Q: The target is the Immunity protein 35 domain-containing protein from Actinomadura: MDAMKHETTAPVSDEEFQRGRLAALGRAVEELTPLRAVVQQPADQGLILYVTRAYNSDIRETVSCRRHRDGWWFFYEWGDPICLADDTMRAARHVASIMGIRI

The starting nanobody, numbered sequentially, is: EVQLVESGGGLVQPGGSLRLSCAASGRTSDIYKTGWFRQAPGQEREFVALIRVAYGTTDYSDSAKGRFTISRDNAKNTVYLQMNSLKPEDTGVYFCAAKGIGNNGKKYWGQGTQVTVSS

Predicted structure:
Amino acid sequence: MDAMKHETTAPVSDEEFQRGRLAALGRAVEELTPLRAVVQQPADQGLILYVTRAYNSDIRETVSCRRHRDGWWFFYEWGDPICLADDTMRAARHVASIMGIRI
Amino acid sequence: EVQLVESGGGLVQPGGSLRLSCAASGRTSDIYKTGWFRQAPGQEREFVALIRVAYGTTDYSDSAKGRFTISRDNAKNTVYLQMNSLKPEDTGVYFCAAKGIGNNGKKYWGQGTQVTVSS
């Protein structure tokens, strides 16, 4: 029996894919804006990209990456969908917009 | 502290419309987004729509897009959810939620208003 199917760890492909997508989004956000963007994994939670203003970390949004409809998507904290996770620049522009930054 | 009061729920036939209101009171200047969630019996509370203070940007769940519109009246500190083309699967308790500015930004909830869509 190949024990690698499920027990090799859920993070092997899905978690590494999610981390790569969120990191790429974080880099795009920081390239386009003065926002800060850091991937973290809070205890007992999945991977999350935290986006904050450089001077005021009190104003923040979070982004997750999960399967939805036709592929992997980015979502904000409350479950509002952003776009396919392949389109990091589109997502980064949307993040800028909701954080009140014009590019 | 912020208080949220929902109103406008009720019984409506499929295809009908309702407008929900969420009136905010208290220290409302710290609120940076307001939205709606709904919960059907035996289900988890699910996101419906939100509006952000900055530029008034809005987001919707897939089930709400094209049928529901969220808007805000800044003068009244009130957020509305216009629900059109209602379906029985829209039945549930609709909760207003707001998130404040600040470290760990506190999330506030209303008590909910019942929406029932039945043929």

A: All structures and binding effects here are computed, not measured.

Q: Is the variant with Lys33→Arg, in the binder's CDR1, a tighter or a looser binder?

A: Looser, by prediction. Lys33 forms salt bridges with the target's Glu61 and Glu77 and rests against its Trp78. Arginine keeps the charge, yet the variant cannot be placed reliably, so its broader tip may fit poorly here.

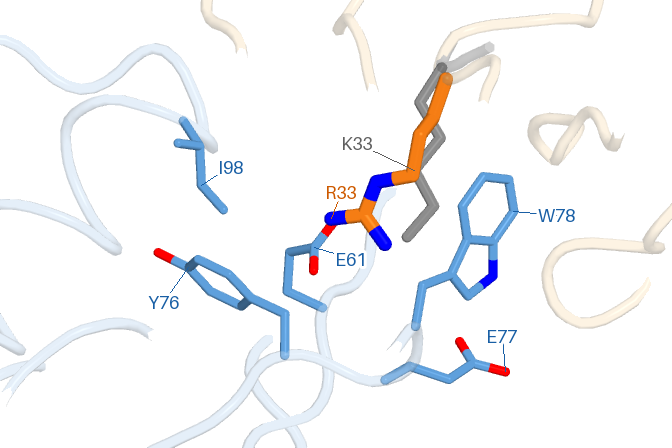
Lys33→Arg near Glu61, Glu77 and Trp78, with the old side chain gray, the new one orange and target residues blue. These views use one predicted model apiece and draw its polar contacts as dashes; the text follows the consensus of the predictions, so the two can differ.

Q: Would Gly35→His, Leu50→Tyr and Tyr55→Phe together make a stronger or a weaker candidate?

A: Much weaker, it seems. Originally, Gly35 grazes the target's Trp78, Leu50 lies against Trp78 and Asp80, and Tyr55 meets Gly100. No dependable binding mode remains. Two new rings could crowd Trp78, but no single edit can be blamed.

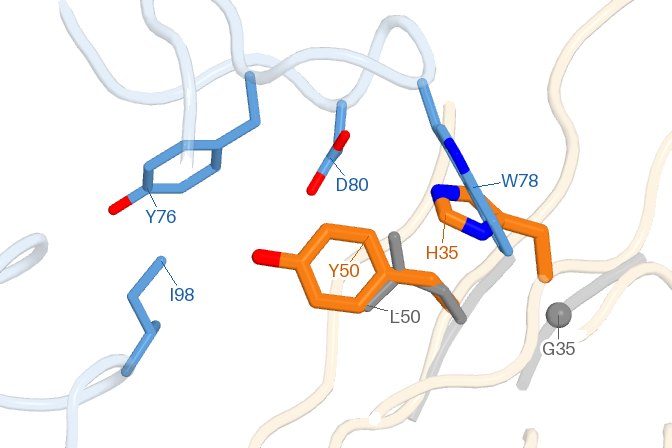
Leu50→Tyr and Gly35→His, overlaid on the earlier pose near the target's Trp78 and Asp80.

Q: Characterise the binding outcome of Lys99→Arg in CDR3.

A: Predicted binding is about unchanged. Arginine keeps the salt bridge to the target's Glu77 but gives up lysine's contact with Trp78, suggesting that charge matters most here. Lys99 stays.

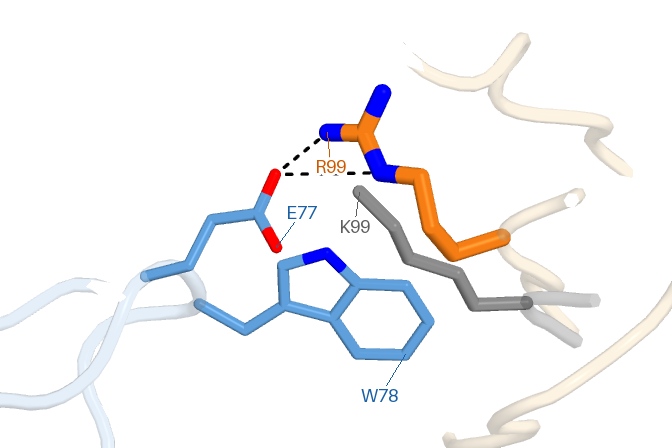
Lys99→Arg beside the target's Glu77 and Trp78.

Q: Do Ala97→Met and Ile101→Val, both in CDR3, strengthen or weaken the complex?

A: They are predicted to weaken it. Ala97 sits against the target's Trp78, while the binder's Ile101 brushes Asp58 and Ile59. The variant's placement is uncertain. Methionine may be too long for the space beside Trp78, though valine could also contribute.

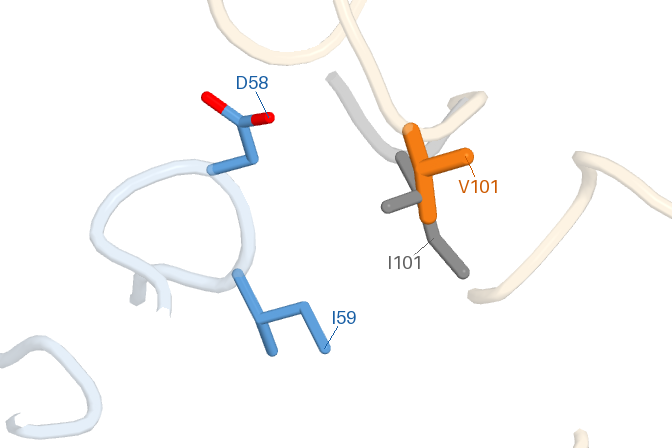
Ile101→Val, overlaid on the earlier pose near the target's Asp58 and Ile59.

Q: Does Asp59→Gly in CDR2 give tighter or looser binding?

A: Tighter, in the prediction. The binder's Asp59 presses against the target's Asp80, putting two negative charges together. Glycine hardly touches Asp80 and presumably relieves the repulsion. The binder's Ile101 also settles against the target's Asp58. This becomes the best design so far.

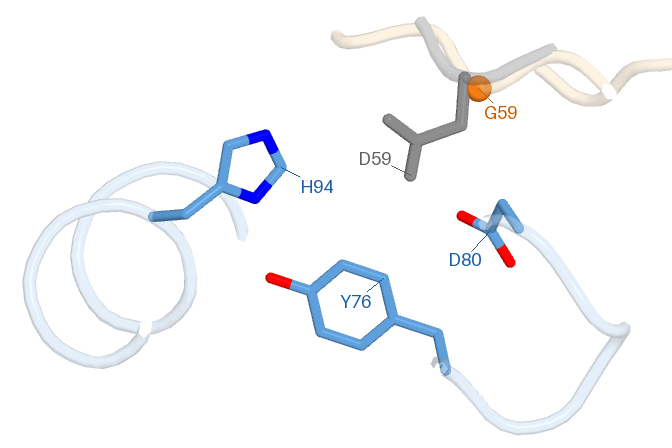
Asp59→Gly near the target's Tyr76, Asp80 and His94.

Q: Would adding Asn103→Gly and Lys107→Ile in CDR3 make a stronger or a weaker candidate?

A: Neither; it seems about equivalent. Position 103 loses only a faint contact with the target's Arg60. Isoleucine lies against Trp78 as lysine does, so that contact apparently needs no charge. Neither edit is kept.

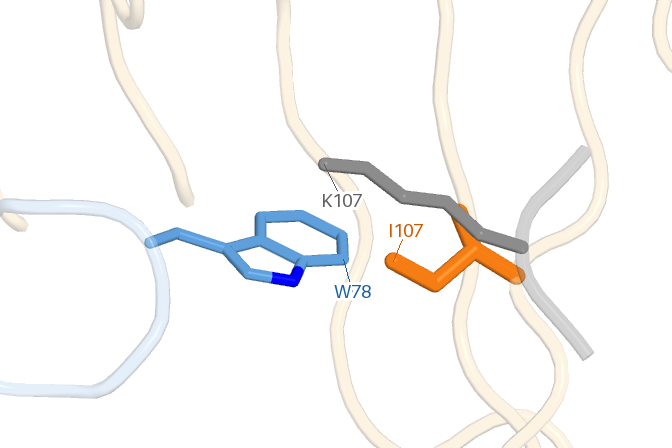
Lys107→Ile beside the target's Trp78.

Q: What is the binding outcome of Leu50→Trp with Ile101→Tyr?

A: Predicted binding is severely impaired. Trp50 adds the target's Gly79 and Pro81 to leucine's contacts, and Tyr101 meets the target's Ile98 instead of Asp58. But the binder shifts, breaking Lys33's salt bridge to Glu77 and contacts from its Phe47 and Arg52. The larger rings seem to gain surface at the expense of the overall fit.

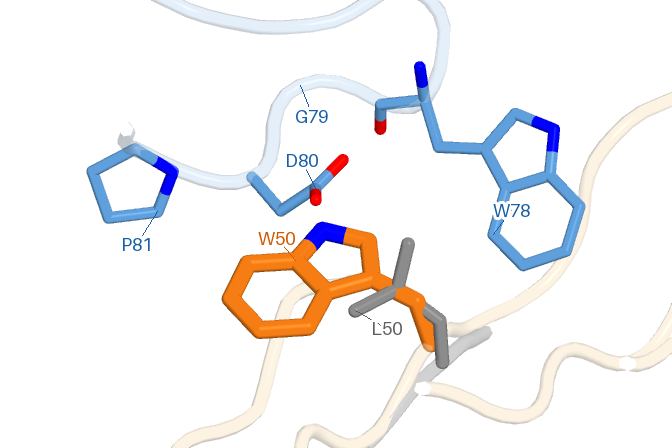
Leu50→Trp near the target's Trp78, Gly79, Asp80 and Pro81, with the old binder overlaid on the new pose.

Q: Does Gly35→Glu in CDR1 strengthen or weaken the complex?

A: It weakens the modelled complex greatly, leaving no trustworthy arrangement. Gly35 just reaches the target's Trp78. Together with the earlier histidine variant, this suggests that having no side chain leaves room for the tryptophan ring.

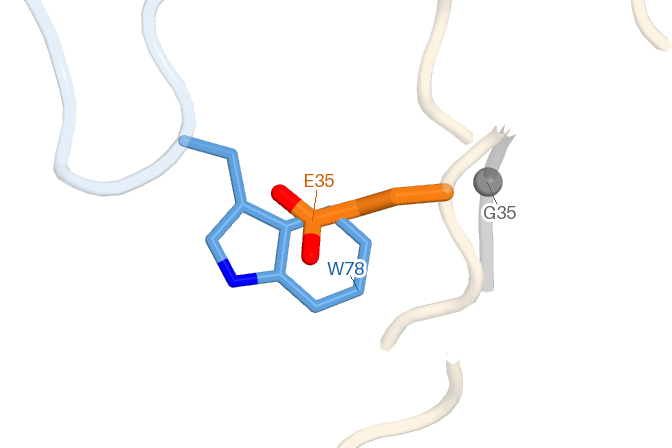
Gly35→Glu, overlaid on the earlier pose beside the target's Trp78.

Q: Relative to the best design so far, do Tyr32→Ala, Gly59→Arg and Ala98→Gly bind tighter or looser?

A: Far looser, by prediction. The original residues make only light contacts with the target: Tyr32 with Arg60 and Glu77, Gly59 with Asp80, and Ala98 with Trp78. Arginine might be expected to pair with Asp80, yet no convincing complex emerges. These contacts don't reveal which edit is responsible.

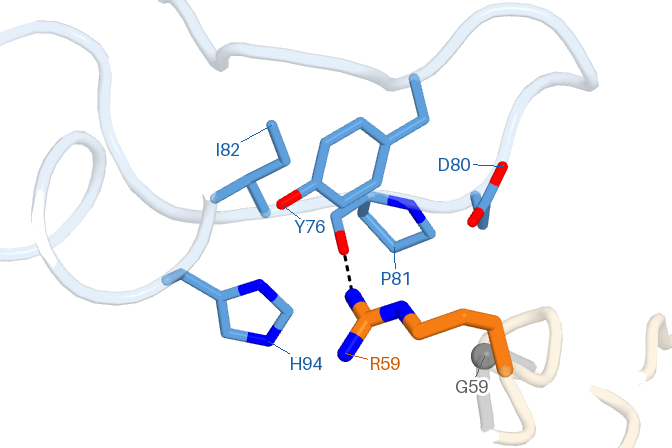
Gly59→Arg near the target's Tyr76, Asp80 and Pro81.

Q: Would Leu50→Phe with Ala98→Leu be a stronger or a weaker candidate?

A: Considerably weaker, it seems. Phe50 keeps leucine's contact with the target's Asp80 but loses Trp78, which Leu98, like alanine, only skims. The binder moves, and its Tyr55 loses a hydrogen bond to the target's Arg53. A ring at position 50 is again suspect, though not tested alone.

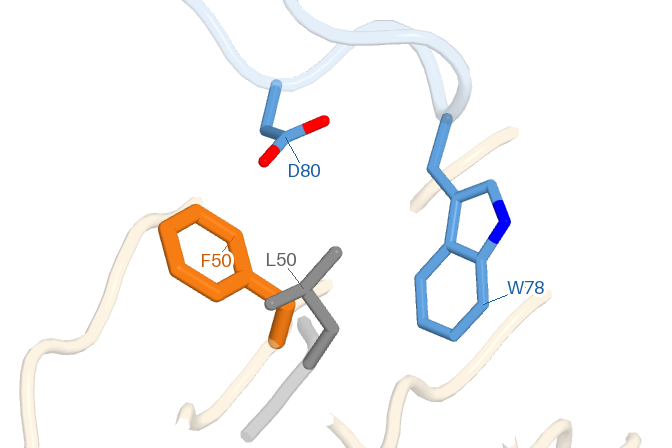
Leu50→Phe near the target's Trp78 and Asp80.

Q: Characterise the outcome of Tyr55→Asp with Ile101→Thr.

A: Binding is predicted to be impaired. Tyr55 hydrogen-bonds to the target's Arg53 and covers Met99 and Gly100, whereas aspartate holds no lasting contact. Thr101 leaves Asp58 and only brushes the target's Ile98. As the binder shifts, its Lys33 trades salt bridges with Glu61 and Glu77 for one with Asp80. The smaller, polar replacements probably anchor these loops less well.

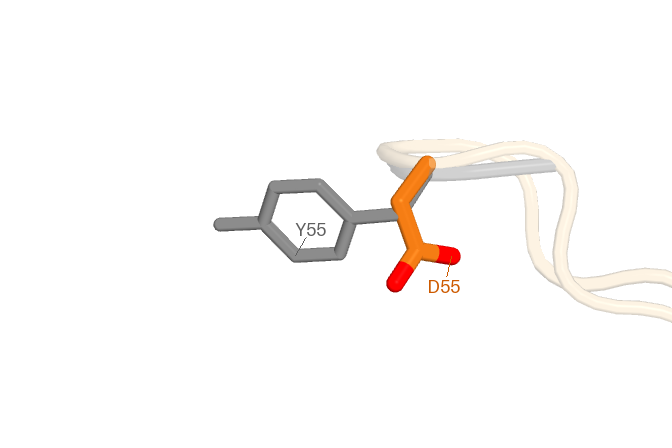
Tyr55→Asp, with the old binder overlaid on the new pose and no target residue close enough to draw.

Q: Does Lys107→Arg strengthen or weaken the complex?

A: It does neither appreciably in the prediction, so Lys107 stays. Arginine leans on the target's Trp78, as lysine and isoleucine do. A stretch of hydrocarbon seems sufficient here.

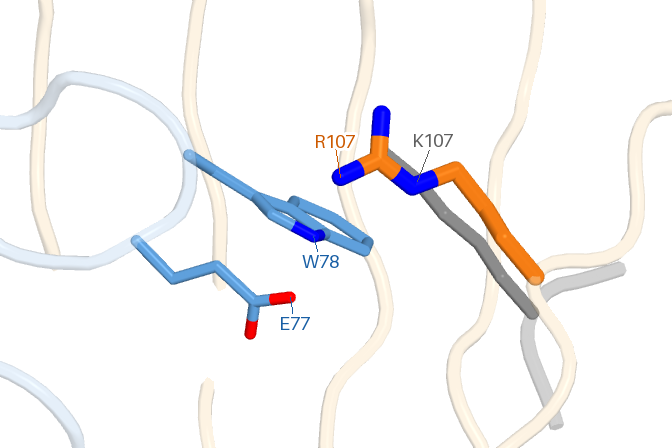
Lys107→Arg near the target's Glu77 and Trp78.

Q: Is the Leu50→Glu variant a tighter or a looser binder?

A: Looser, as modelled. Glutamate still touches the target's Trp78 but brings a negative charge close to Asp80. Two salt bridges disappear, from the binder's Arg52 to Asp80 and from its Lys33 to Glu61. This likely recreates the kind of repulsion removed at position 59.

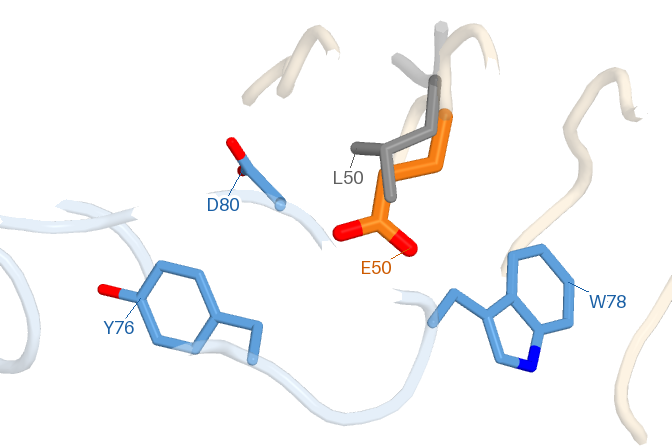
Leu50→Glu near the target's Tyr76, Trp78 and Asp80.

Q: Would Thr34→Ile, Ala97→Phe and Asn103→Phe make a stronger or a weaker candidate?

A: Much weaker, it seems, with no reliable position on the target. Beforehand, Ala97 sits against the target's Trp78, Thr34 grazes it, and Asn103 grazes Arg60. Crowding at position 97 would agree with the methionine variant, but the three effects cannot be separated.

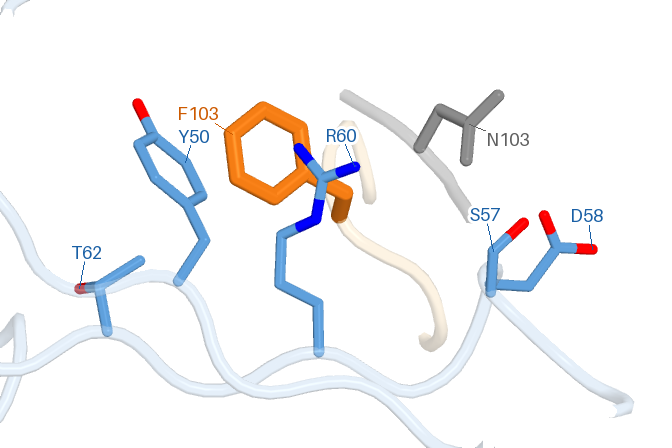
Asn103→Phe, overlaid on the earlier pose near the target's Ser57, Asp58 and Arg60.

Q: What is the binding outcome of Ala97→Asn alone?

A: Predicted binding is badly impaired, and the complex is poorly defined. Alanine's methyl group meets the target's Trp78, and asparagine puts a larger, polar group there. Every enlargement tried at this position accompanies a loss, suggesting a tight space.

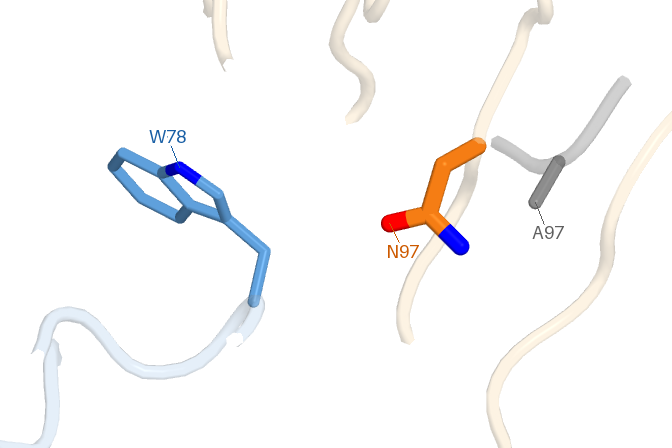
Ala97→Asn beside the target's Trp78.

Q: Do Thr34→Met and Ala98→Phe strengthen or weaken the complex?

A: They are predicted to strengthen it, and both join the best design so far. Both positions barely reach the target's Trp78, before and after. The target's Glu61 gains a hydrogen bond from the binder's Tyr32 and loses its salt bridge with Lys33. The direct contacts don't explain the gain; the pair may adjust packing within the nanobody.

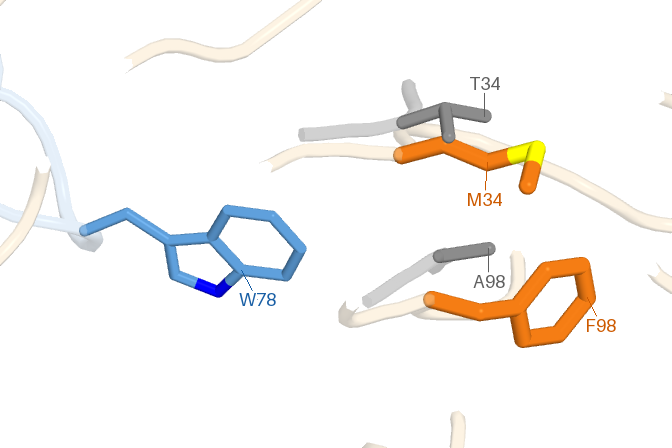
Thr34→Met and Ala98→Phe near the target's Trp78.

Q: Do Ile31→Leu, Tyr55→Phe and Gly105→Tyr give tighter or looser binding?

A: Tighter, by prediction, and all three are kept. Position 31 has no stable target contact either way, and Tyr105 adds a glancing one with Arg60. Phe55 retains the target's Gly100 and exchanges Met99 for Ser97 and Arg102. Lys33 regains its salt bridge to Glu61, and the binder's Ile101 settles against the target's Ile59. No edit earns sole credit, particularly as Tyr55→Phe also appears in a much weaker variant.

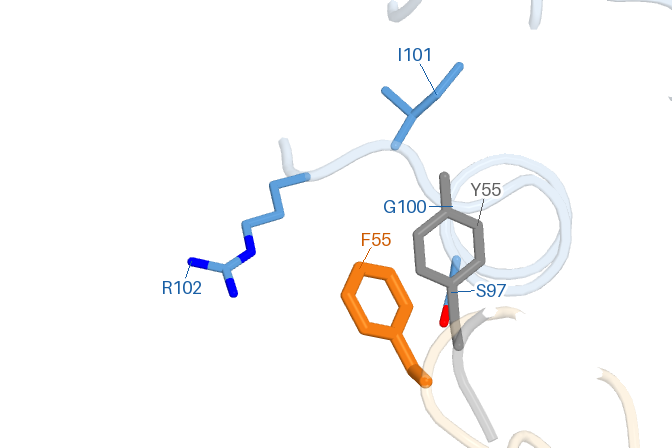
Tyr55→Phe near the target's Ser97, Gly100 and Arg102, with the old binder overlaid on the new pose.

Q: Which design is best overall?

A: That last variant, which is predicted to bind far better than the start, with a confidently modelled interface. It carries Ile31→Leu, Thr34→Met, Tyr55→Phe, Asp59→Gly, Ala98→Phe and Gly105→Tyr.

Its sequence is: EVQLVESGGGLVQPGGSLRLSCAASGRTSDLYKMGWFRQAPGQEREFVALIRVAFGTTGYSDSAKGRFTISRDNAKNTVYLQMNSLKPEDTGVYFCAFKGIGNNYKKYWGQGTQVTVSS

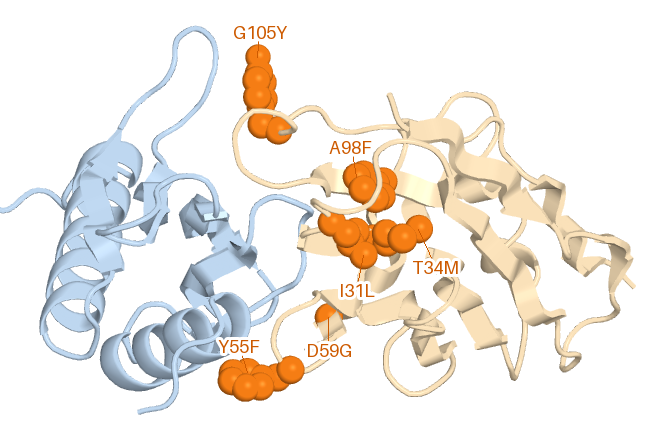
The final complex, with the target pale blue, the binder pale orange and side chains that differ from the start as orange spheres.

Q: What does this target want from a binder?

A: The predictions favor a snug pocket for the target's Trp78, lined by the binder's Phe37, Phe47, Leu50 and Ala97. They favor keeping Gly35 and Ala97 small and position 50 aliphatic, while position 107 accepts lysine, arginine or isoleucine.

Around that pocket, they favor positive charges facing the target's acids: Lys33 for Glu61 and Glu77, Arg52 for Glu61 and Asp80, and lysine or arginine at 99 for Glu77. The binder's Asp62 pairs with the target's Arg69. At the edges, the best design uses an aromatic residue at 55 and isoleucine at 101, with Met34 and Phe98 favored as a pair.

The predictions argue against acids at binder positions 50 and 59, near the target's Asp80, against arginine at 33, and against extra bulk at 35, 50 or 97, although the evidence on large rings comes only from combined edits.